# Mutating a minibinder against a DUF4397 protein

The target is a DUF4397 domain-containing protein from Haloarculaceae, and the sequence used may be just one domain of it.

Target sequence: MADSTLLRIGHCCPDAPNVDVSVDGTTRFEEVEYATLSDYATVDSGDHEVAIAPAGSVATVVETTVTLSPDAAYTVLATGLITDIEATALRDDSSEIPPNVAHVRLVHTSPDAPSISLDVGETSSVAEAVDFREASEYRPVEAGTYDLSFRPTDRGRVDFELDGITFDGGTAYSAIALGQLEAGTFAAVVEADAVELVAPEE

The starting design is a three-helix minibinder of 76 residues: QSLAYLLSKFFRKFKRGEPSEEDIEEVKKLIEEELKKLYESGKITKEEYEKRLKRLEIFIEAYKNAYKKYQAKKNQ

Modelled complex:
Amino acid sequence: MADSTLLRIGHCCPDAPNVDVSVDGTTRFEEVEYATLSDYATVDSGDHEVAIAPAGSVATVVETTVTLSPDAAYTVLATGLITDIEATALRDDSSEIPPNVAHVRLVHTSPDAPSISLDVGETSSVAEAVDFREASEYRPVEAGTYDLSFRPTDRGRVDFELDGITFDGGTAYSAIALGQLEAGTFAAVVEADAVELVAPEE
Amino acid sequence: QSLAYLLSKFFRKFKRGEPSEEDIEEVKKLIEEELKKLYESGKITKEEYEKRLKRLEIFIEAYKNAYKKYQAKKNQ
């Protein structure tokens, strides 16, 4: 497997319909719904053309090259609004996590929010002032169940809270802020990262 | 009410099969007006404005096609 990698797609464009994503001219992900991430697919390592189109359309709206390292995992997000949609590529890392700890990062895909900070429970700040289309570094959090608080950093600060989120030990997570403050749809989803590189079955 | 709010309402109506083609055209006009304001205020270049208009047309056509398919299935 030295020449392959894992790739998944996330749809974080709040005003777009479902999207199709192609890799090197072949559709690999179909009908990806807003606020969801696909399963990981195995692809060759190296440079790939990733293209995003509205589902069922032959016309692409994003074409970009991503560079994928071997034996790694990547998440490519459709971000922005339909008129300025882009592909935001992230490297996922679930390696070397102690069994009683989760690694957590914040990913900011809310197109009208200022920078965002993430608190896990009452005492753990995981990310501070992360800008749109960026991700924080992963930070360790003891395994457990927490309420997560997402804090935009402007004067009209609005907290958004996800209650009862469980982080399993040995697992990496992305907390993805998405939606729009002005629309009242600012929200978040939490996804485990690179789970196929760590393969327990249930 | 902001454009983001109006679009989120449109999305919920669209998933329920409730919006008309008139609703889709109204959303198109609202986004066109916002893009024009960005261009005229100097916040985006003419090239970026034209690029965004082209993307808008691609998405609007996709919405119309998806709506037609959804209505056809509901009528069966």
């Amino acid at each position: 497997m030295a020449d392959s990698t894992l790739l998944r797609i996330g749809h974080c464009c709040p005003d777009a319909p479902n999207v199709d994503v192609s890799v090197d001219g072949t559709t690999r992900f179909e009908e990806v719904e807003y606020a969801t991430l696909s399963d990981y697919a195995t692809v060759d390592s190296g440079d790939h053309e990733v293209a995003i189109a509205p589902a069922g359309s032959v016309a692409t709206v994003v074409e970009t090259t991503v560079t994928l390292s071997p034996d790694a995992a990547y998440t490519v997000l459709a971000t922005g609004l339909i008129t300025d949609i882009e592909a935001t590529a992230l490297r996922d890392d679930s390696s070397e996590i102690p069994p009683n700890v989760a690694h957590v990062r914040l990913v900011h895909t809310s197109p009208d929010a200022p920078s965002i900070s993430l608190d896990v429970g009452e005492t753990s700040s995981v990310a501070e002032a992360v800008d749109f289309r960026e991700a924080s570094e992963y930070r360790p959090v003891e395994a457990g169940t927490y309420d997560l608080s997402f804090r935009p950093t402007d004067r009209g600060r609005v907290d958004f809270e996800l209650d009862g989120i469980t982080f399993d030990g040995g697992t990496a997570y992305s907390a993805i802020a998405l939606g729009q403050l002005e629309a009242g749809t600012f929200a978040a989803v939490v996804e485990a990262d690179a789970v196929e590189l760590v393969a327990p079955e249930e | 009410q902001s454009l983001a709010y109006l679009l989120s309402k449109f999305f919920r109506k669209f998933k329920r099969g409730e919006p008309s083609e008139e609703d889709i055209e109204e959303v198109k006009k609202l986004i066109e007006e916002e893009l024009k304001k960005l261009y005229e205020s100097g916040k985006i270049t003419k090239e970026e404005y034209e690029k965004r208009l082209k993307r808008l047309e691609i998405f609007i056509e996709a919405y119309k096609n998806a709506y037609k398919k959804y209505q056809a299935k509901k009528n069966q």

The site on the target consists mostly of loops, including P14 to P17, A59 and T60, and I82 to I85. Strand residues P54 and V61 also contribute, as do helical E182 and A183 and nearby T185. Binder helix 3 lies across the prolines, V61 and the I82 loop, while the start of helix 1 meets E182.

All structures and binding effects here are computed, and however reasonable they look, none has been measured. Each mutant is built from and compared with the best design so far, called the incumbent. Mutations always refer to the binder.

## Y5Q, V27I and R55L

Binder R55, in helix 3, hydrogen-bonds to the backbone of target V61, T83 and I85 and rests against I85. Y5 in helix 1 grazes target E182 and A183, and V27 in helix 2 has no lasting target contact.

Predicted affinity increases, and the mutant becomes the incumbent. L55 gives up the hydrogen bonds and packs against target V61 and T83, while Q5 only brushes E182 and I27 stays off the target. Leucine may suit this largely nonpolar patch better than a charged side chain, though the three mutations are not tested separately.

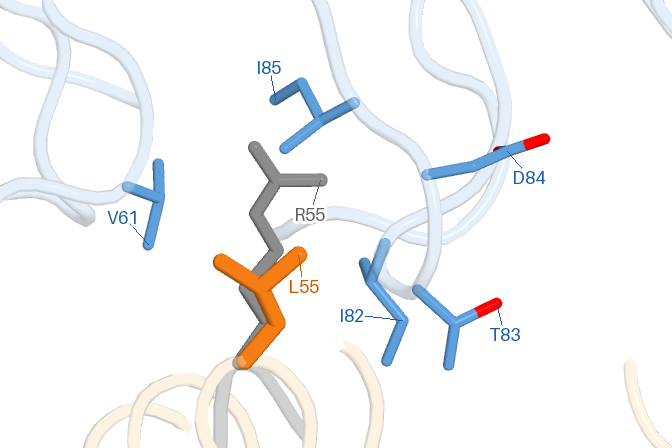
R55L beside target V61 and I82 to I85, with the old side chain in gray, the new one in orange and target residues in blue. The close-ups each come from a single predicted structure, whose polar contacts are dashed; the text follows the consensus of the predictions, so the two can differ.

## Q5K, L55W, L56R and F59L

Binder F59, in helix 3, nestles among target A16, P17, P54, V61, I82 and I85. Nearby, L55 packs against target V61 and T83, and L56 skims I82 and T83. Q5 lightly touches target E182.

This mutant is expected to be a much weaker binder and is dropped. It cannot be placed reliably on the target, so its contacts are unknown. Shrinking F59 while putting bulk and charge beside it plausibly spoils the hydrophobic fit.

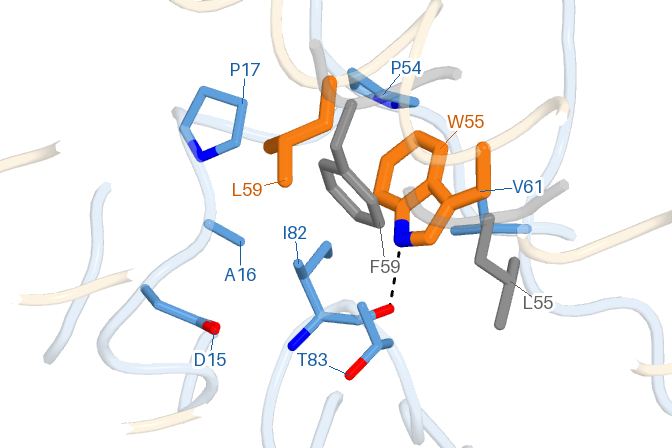
F59L and L55W with target P17, P54, V61, I82 and T83.

## F11Y

In helix 1, binder F11 lies against target D15, and tyrosine adds a hydroxyl to its ring.

Predicted affinity is essentially unchanged, so F11 stays. Y11 packs against target Y34 instead, apparently trading one peripheral contact for another of similar value.

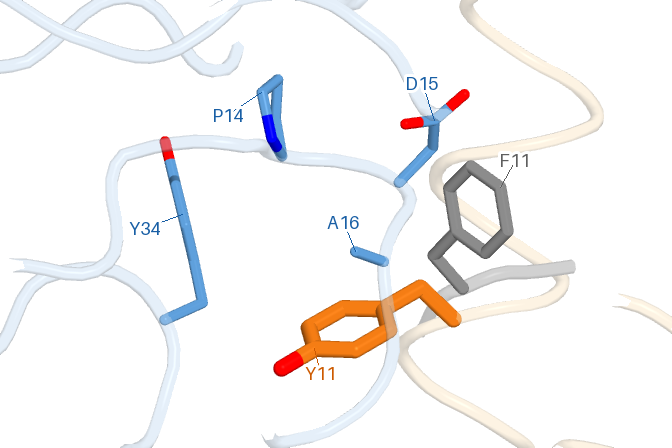
F11Y near target P14, D15, A16 and Y34.

## T45N, N65D and Y67W

Binder T45 is in a loop, and N65 and Y67 are in helix 3. None makes steady contact with the target.

The mutant is expected to bind about as well as the incumbent and is not kept. The new side chains also stay off the target. Elsewhere, binder A4 picks up target A183 and binder F11 picks up P14, with no evident benefit.

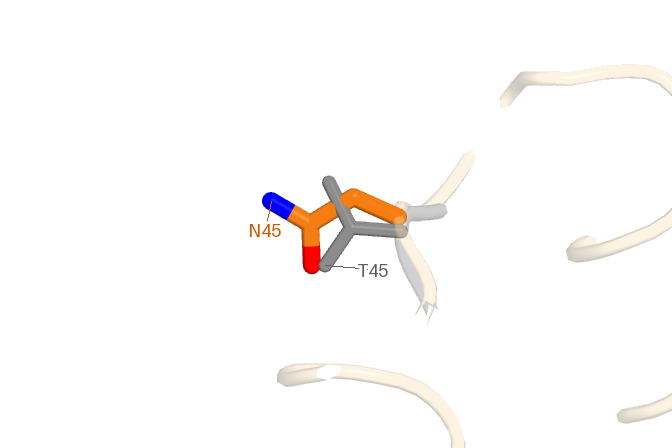
T45N, with no target residue near enough to draw.

## L7F, S8L, K37E and Y70Q

In helix 1, binder S8 just reaches target A183 and T185, while L7 has no consistent contact. Neither does K37 in helix 2 or Y70 in helix 3.

The result is expected to be a stronger binder, and all four mutations carry forward. F7 now packs against target D15, L8 against A183 and T185, and binder A4 gains A183. E37 and Q70 remain off the target, so the likeliest explanation is that larger nonpolar side chains let helix 1 cover more of the site.

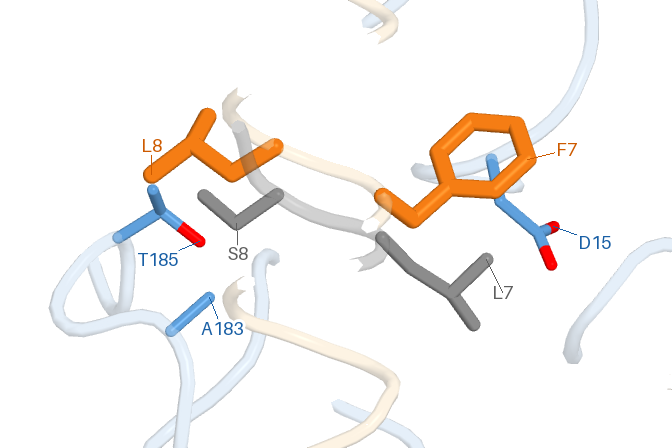
S8L and L7F with target D15, A183 and T185.

## A4K, Q5I and F59Y

Binder A4 sits against target E182 and A183, and Q5 by now hydrogen-bonds to the E182 backbone. F59 occupies its hydrophobic pocket between the target's prolines, V61 and isoleucines.

Predicted affinity decreases sharply, leaving the incumbent in place. No dependable binding mode emerges. Tyrosine may bury a hydroxyl without a partner, lysine may crowd the space alanine fits, and isoleucine cannot hydrogen-bond through its side chain. Any of these could contribute.

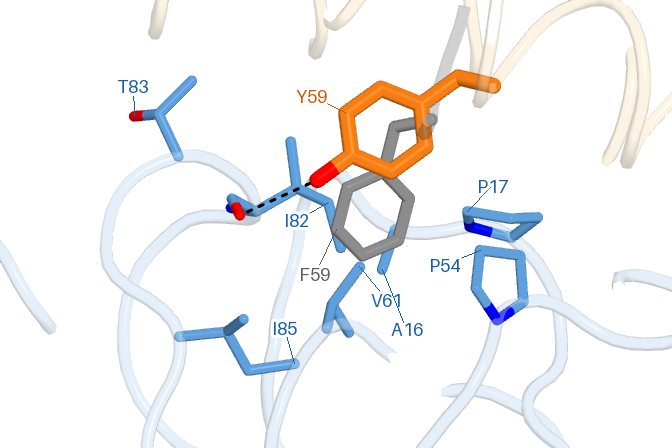
F59Y amid target A16, P17, P54, V61, I82 and I85.

## S2N, F7Y, F59V and A62G

Binder S2, ahead of helix 1, contacts target E182, and F7 contacts D15. In helix 3, F59 fills its pocket and A62 rests on target P54.

A far weaker binder is expected, and the mutant is discarded. V59 retains only target P17 and I82, G62 scarcely reaches P17 and P54, and N2 lets go of E182. Binder L8 loses target T185, L55 loses T83, and binder E48 comes close to the like-charged target D84.

Y7 does gain a hydrogen bond to target D15, while binder I31 and Y63 add packing on I82 and D15 respectively. These gains seem too small to offset the lost packing around helix 3.

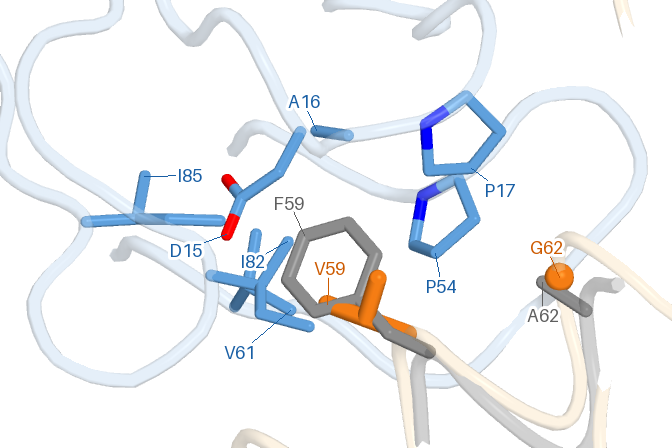
F59V and A62G facing target P17, P54, V61, I82 and I85.

## L55S, F59M and Y63K

These binder positions run along one face of helix 3. L55 covers target V61, T83 and I85, and F59 sits in the pocket. Y63 lies on target P17 and hydrogen-bonds to the D15 backbone.

The mutations bring a large decrease in predicted affinity and are not adopted. The model finds no convincing placement. Replacing leucine with small, polar serine and both rings with flexible chains probably removes much of the surface that fits the target.

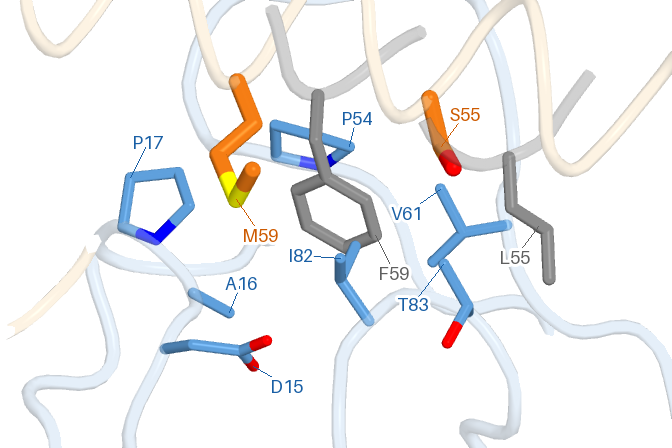
F59M and L55S near target P17, P54, V61, I82 and T83.

## L35N, F59V and Y63L

Binder L35 reaches from helix 2 to target T83. F59 and Y63 both touch target P17, with Y63 also bonded to the D15 backbone.

The incumbent stays, as this mutant is expected to be a much weaker binder. Its position on the target is uncertain. Valine and leucine are still hydrophobic, which hints that ring size and shape matter, although polar N35 could share the blame.

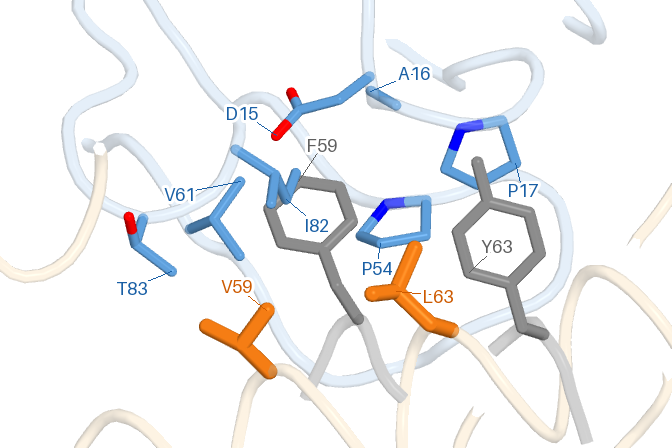
F59V and Y63L by target D15, P17, P54, V61 and I82.

## L55E

Binder L55, which packs against target V61, T83 and I85, alone changes to glutamate.

Predicted affinity decreases steeply, so leucine is retained. No reliable complex is obtained, and here a single mutation is responsible. A carboxylate is probably costly to bury on this patch, close to target D84 and backbone carbonyls. The original arginine, although also charged, could donate hydrogen bonds to that backbone.

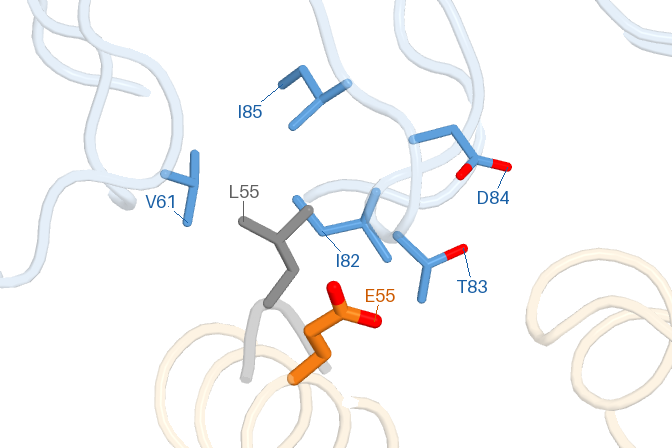
L55E next to target V61, I82, T83, D84 and I85.

## F11L, E34H and L38M

At this stage binder F11 only grazes target A16. E34 and L38, in helix 2, have no persistent target contact.

This mutant is expected to be a stronger binder and takes over as the incumbent. L11 lightly touches target P14 and D15, while H34 and M38 stay off the target. The contacts do not explain the gain.

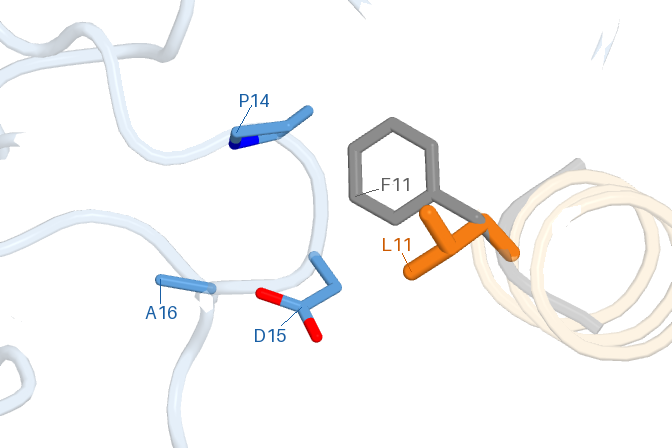
F11L beside target P14, D15 and A16.

## L8Y, R12Q and E47K

Binder L8 packs against target A183 and T185. R12 in helix 1 and E47 in helix 3 lack steady contacts.

Predicted affinity holds about level, and the mutations are set aside. Y8 covers the same target residues as leucine, and Q12 and K47 add nothing. Position 8 appears to accept either bulky side chain.

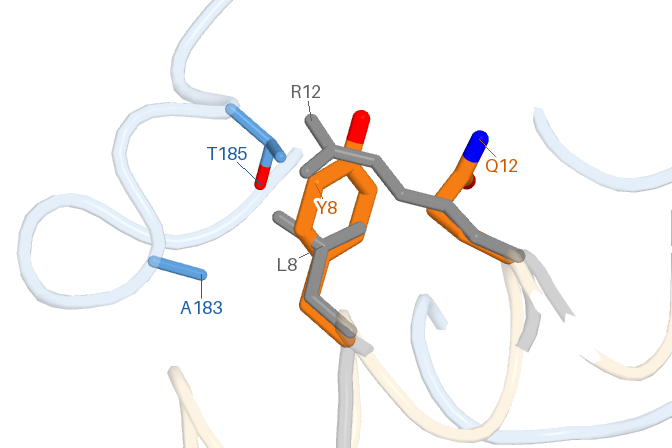
L8Y and R12Q with target A183 and T185.

## F7R, F59H and Y63D

Binder F7 contacts target D15 and, in this model, I82. F59 holds the pocket, and Y63 spans target D15 and P17.

The mutant is expected to be a far weaker binder and goes no further. It has no trustworthy docked position. Histidine brings polarity into a nonpolar pocket, and aspartate puts negative charge near target D15. Any attraction between R7 and D15 seems insufficient to compensate.

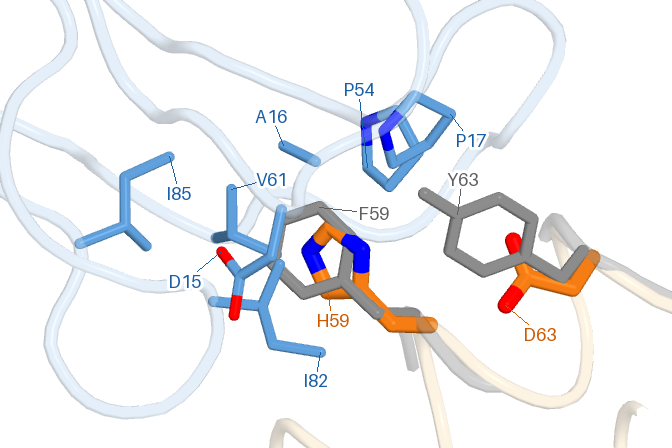
F59H and Y63D, overlaid on the earlier design's pose, with target D15, P17, P54, V61 and I82.

## P19A

Binder P19 lies in the loop between helices 1 and 2, without steady target contact.

Predicted affinity increases, and A19 joins the incumbent. Alanine makes no lasting contact either, so the interface offers no explanation. Releasing proline's backbone constraint might help the helices settle.

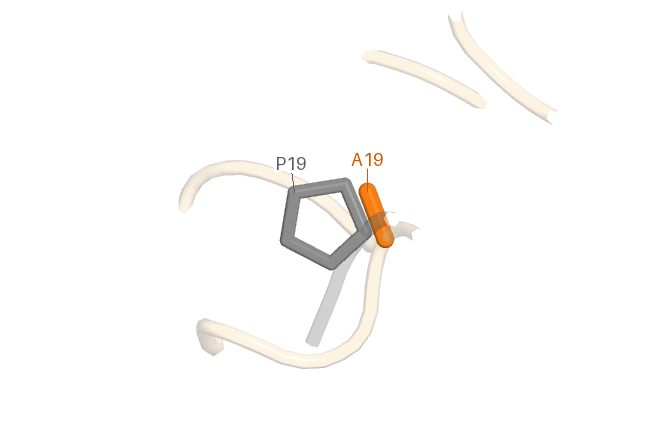
P19A, with no target residue within drawing range.

## L6K

Binder L6 is in helix 1 but does not consistently touch the target.

Little changes in predicted affinity, and L6 remains. K6 also stays clear of the target, which probably explains why a charge is tolerated here.

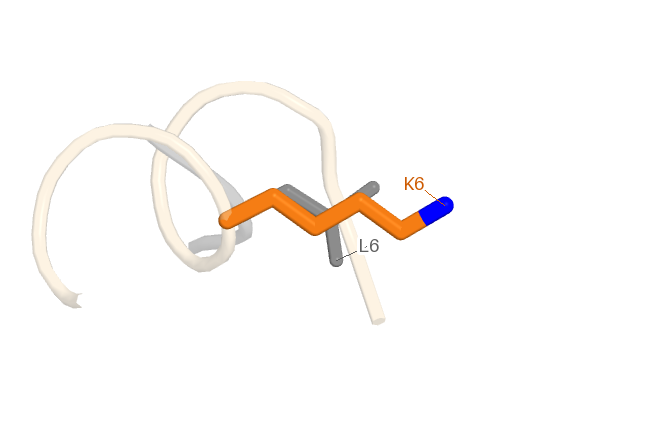
L6K, too far from the target for any of its residues to appear.

## F7N, L11M, R52Y and Y63F

Binder F7 packs against target D15, and L11 brushes P14 and D15. In helix 3, R52 rests on target T83, while Y63 lies on P17 and bonds to the D15 backbone.

A large decrease in predicted affinity rules this mutant out. It docks differently: N7 meets target A59 and hydrogen-bonds to the T60 backbone, M11 lies on V61 and T83, Y52 on A55 and G56, and F63 on T83. Losing the F7 ring and the Y63 hydroxyl together may release the binder from the D15 loop.

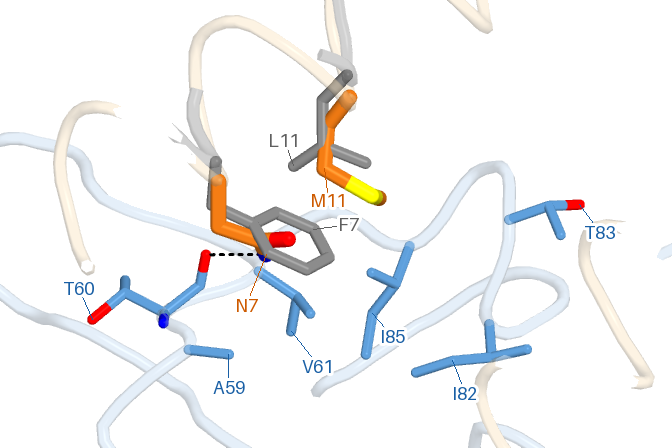
F7N and L11M, with the old binder overlaid on the new pose, near target A59, T60, V61 and T83.

## E25K, L30A and K43A

Binder E25 and L30 belong to helix 2, and K43 to the following loop. None has a regular target contact.

The mutant is expected to be neither a stronger nor a weaker binder, so the incumbent stands. The replacements stay off the target, and binder F7 adds a contact with target I82 to little apparent effect.

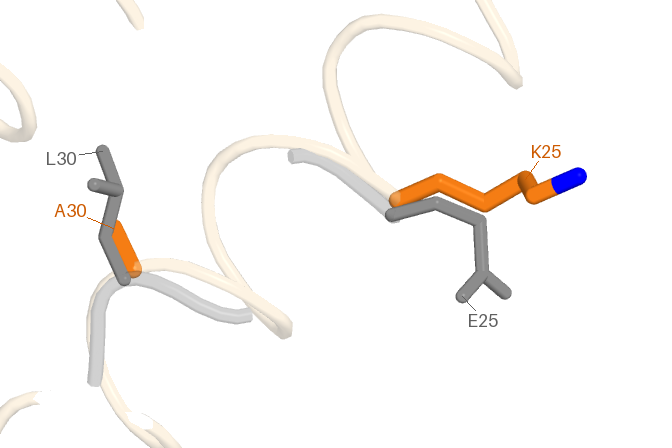
E25K and L30A, with no target residue close enough to show.

## Q5D, L11H, I31L and Y39L

Binder Q5 hydrogen-bonds to the backbone of target E182, and L11 skims P14 and D15. In helix 2, I31 grazes target I82 and T83, while Y39 has no steady contact.

Predicted affinity decreases greatly, and the mutations are rejected. D5 loses the hydrogen bond and only brushes target E182 and A183. H11 and L31 make faint contact with target A16 and I82 respectively, and L39 makes none. An acid beside E182 may be unfavorable, but altered packing within the binder could also contribute.

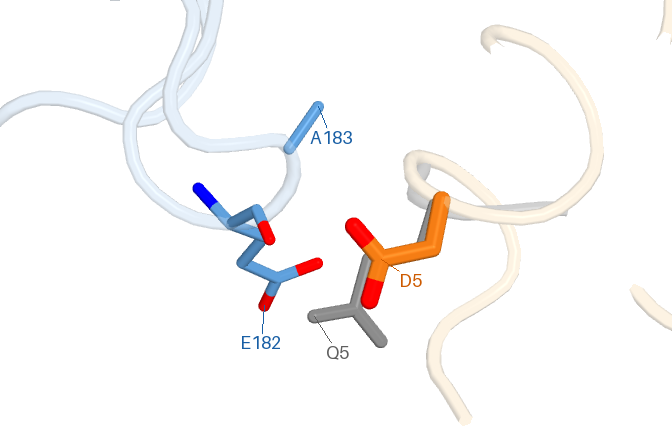
Q5D near target E182 and A183.

## The resulting design

The best design overall is the incumbent established by P19A: QSLAQLFLKFLRKFKRGEASEEDIEEIKKLIEEHLKEMYESGKITKEEYEKRLKLLEIFIEAYKNAYKKQQAKKNQ

It carries Y5Q, L7F, S8L, F11L, P19A, V27I, E34H, K37E, L38M, R55L and Y70Q. It is expected to be a much stronger binder than the starting design, and its interface is modelled with confidence.

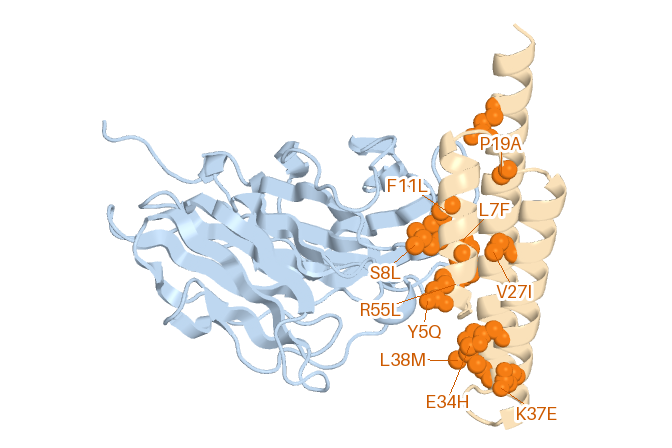
The whole final complex, with the target in pale blue, the binder in pale orange and side chains that differ from the start as orange spheres.

## What this target wants from a binder

The predictions favor a hydrophobic face on binder helix 3, centered on F59 among target A16, P17, P54, V61, I82 and I85. Every mutant replacing F59 has far lower predicted affinity, though each also carries other mutations. The same holds for Y63, which offers a ring to target P17 and a hydrogen bond to the D15 backbone.

Around these, the models favor leucine at binder position 55, against target V61, T83 and I85. Binder I58 covers target P54, A59 and V61, small A62 rests on P54, and L35 and R52 contact T83.

On helix 1, the favored arrangement has small S2 and A4 near target E182, with Q5 bonding to its backbone. Phenylalanine at binder position 7 meets target D15, and leucine or tyrosine at position 8 covers A183 and T185.

The clearest thing to avoid is glutamate at binder position 55. The predictions also argue, less directly, against smaller or more polar residues at 59, loss of tyrosine at 63, and acids facing target D15 or E182. Positions away from the target are generally more forgiving, and some, such as 19, can still raise predicted affinity.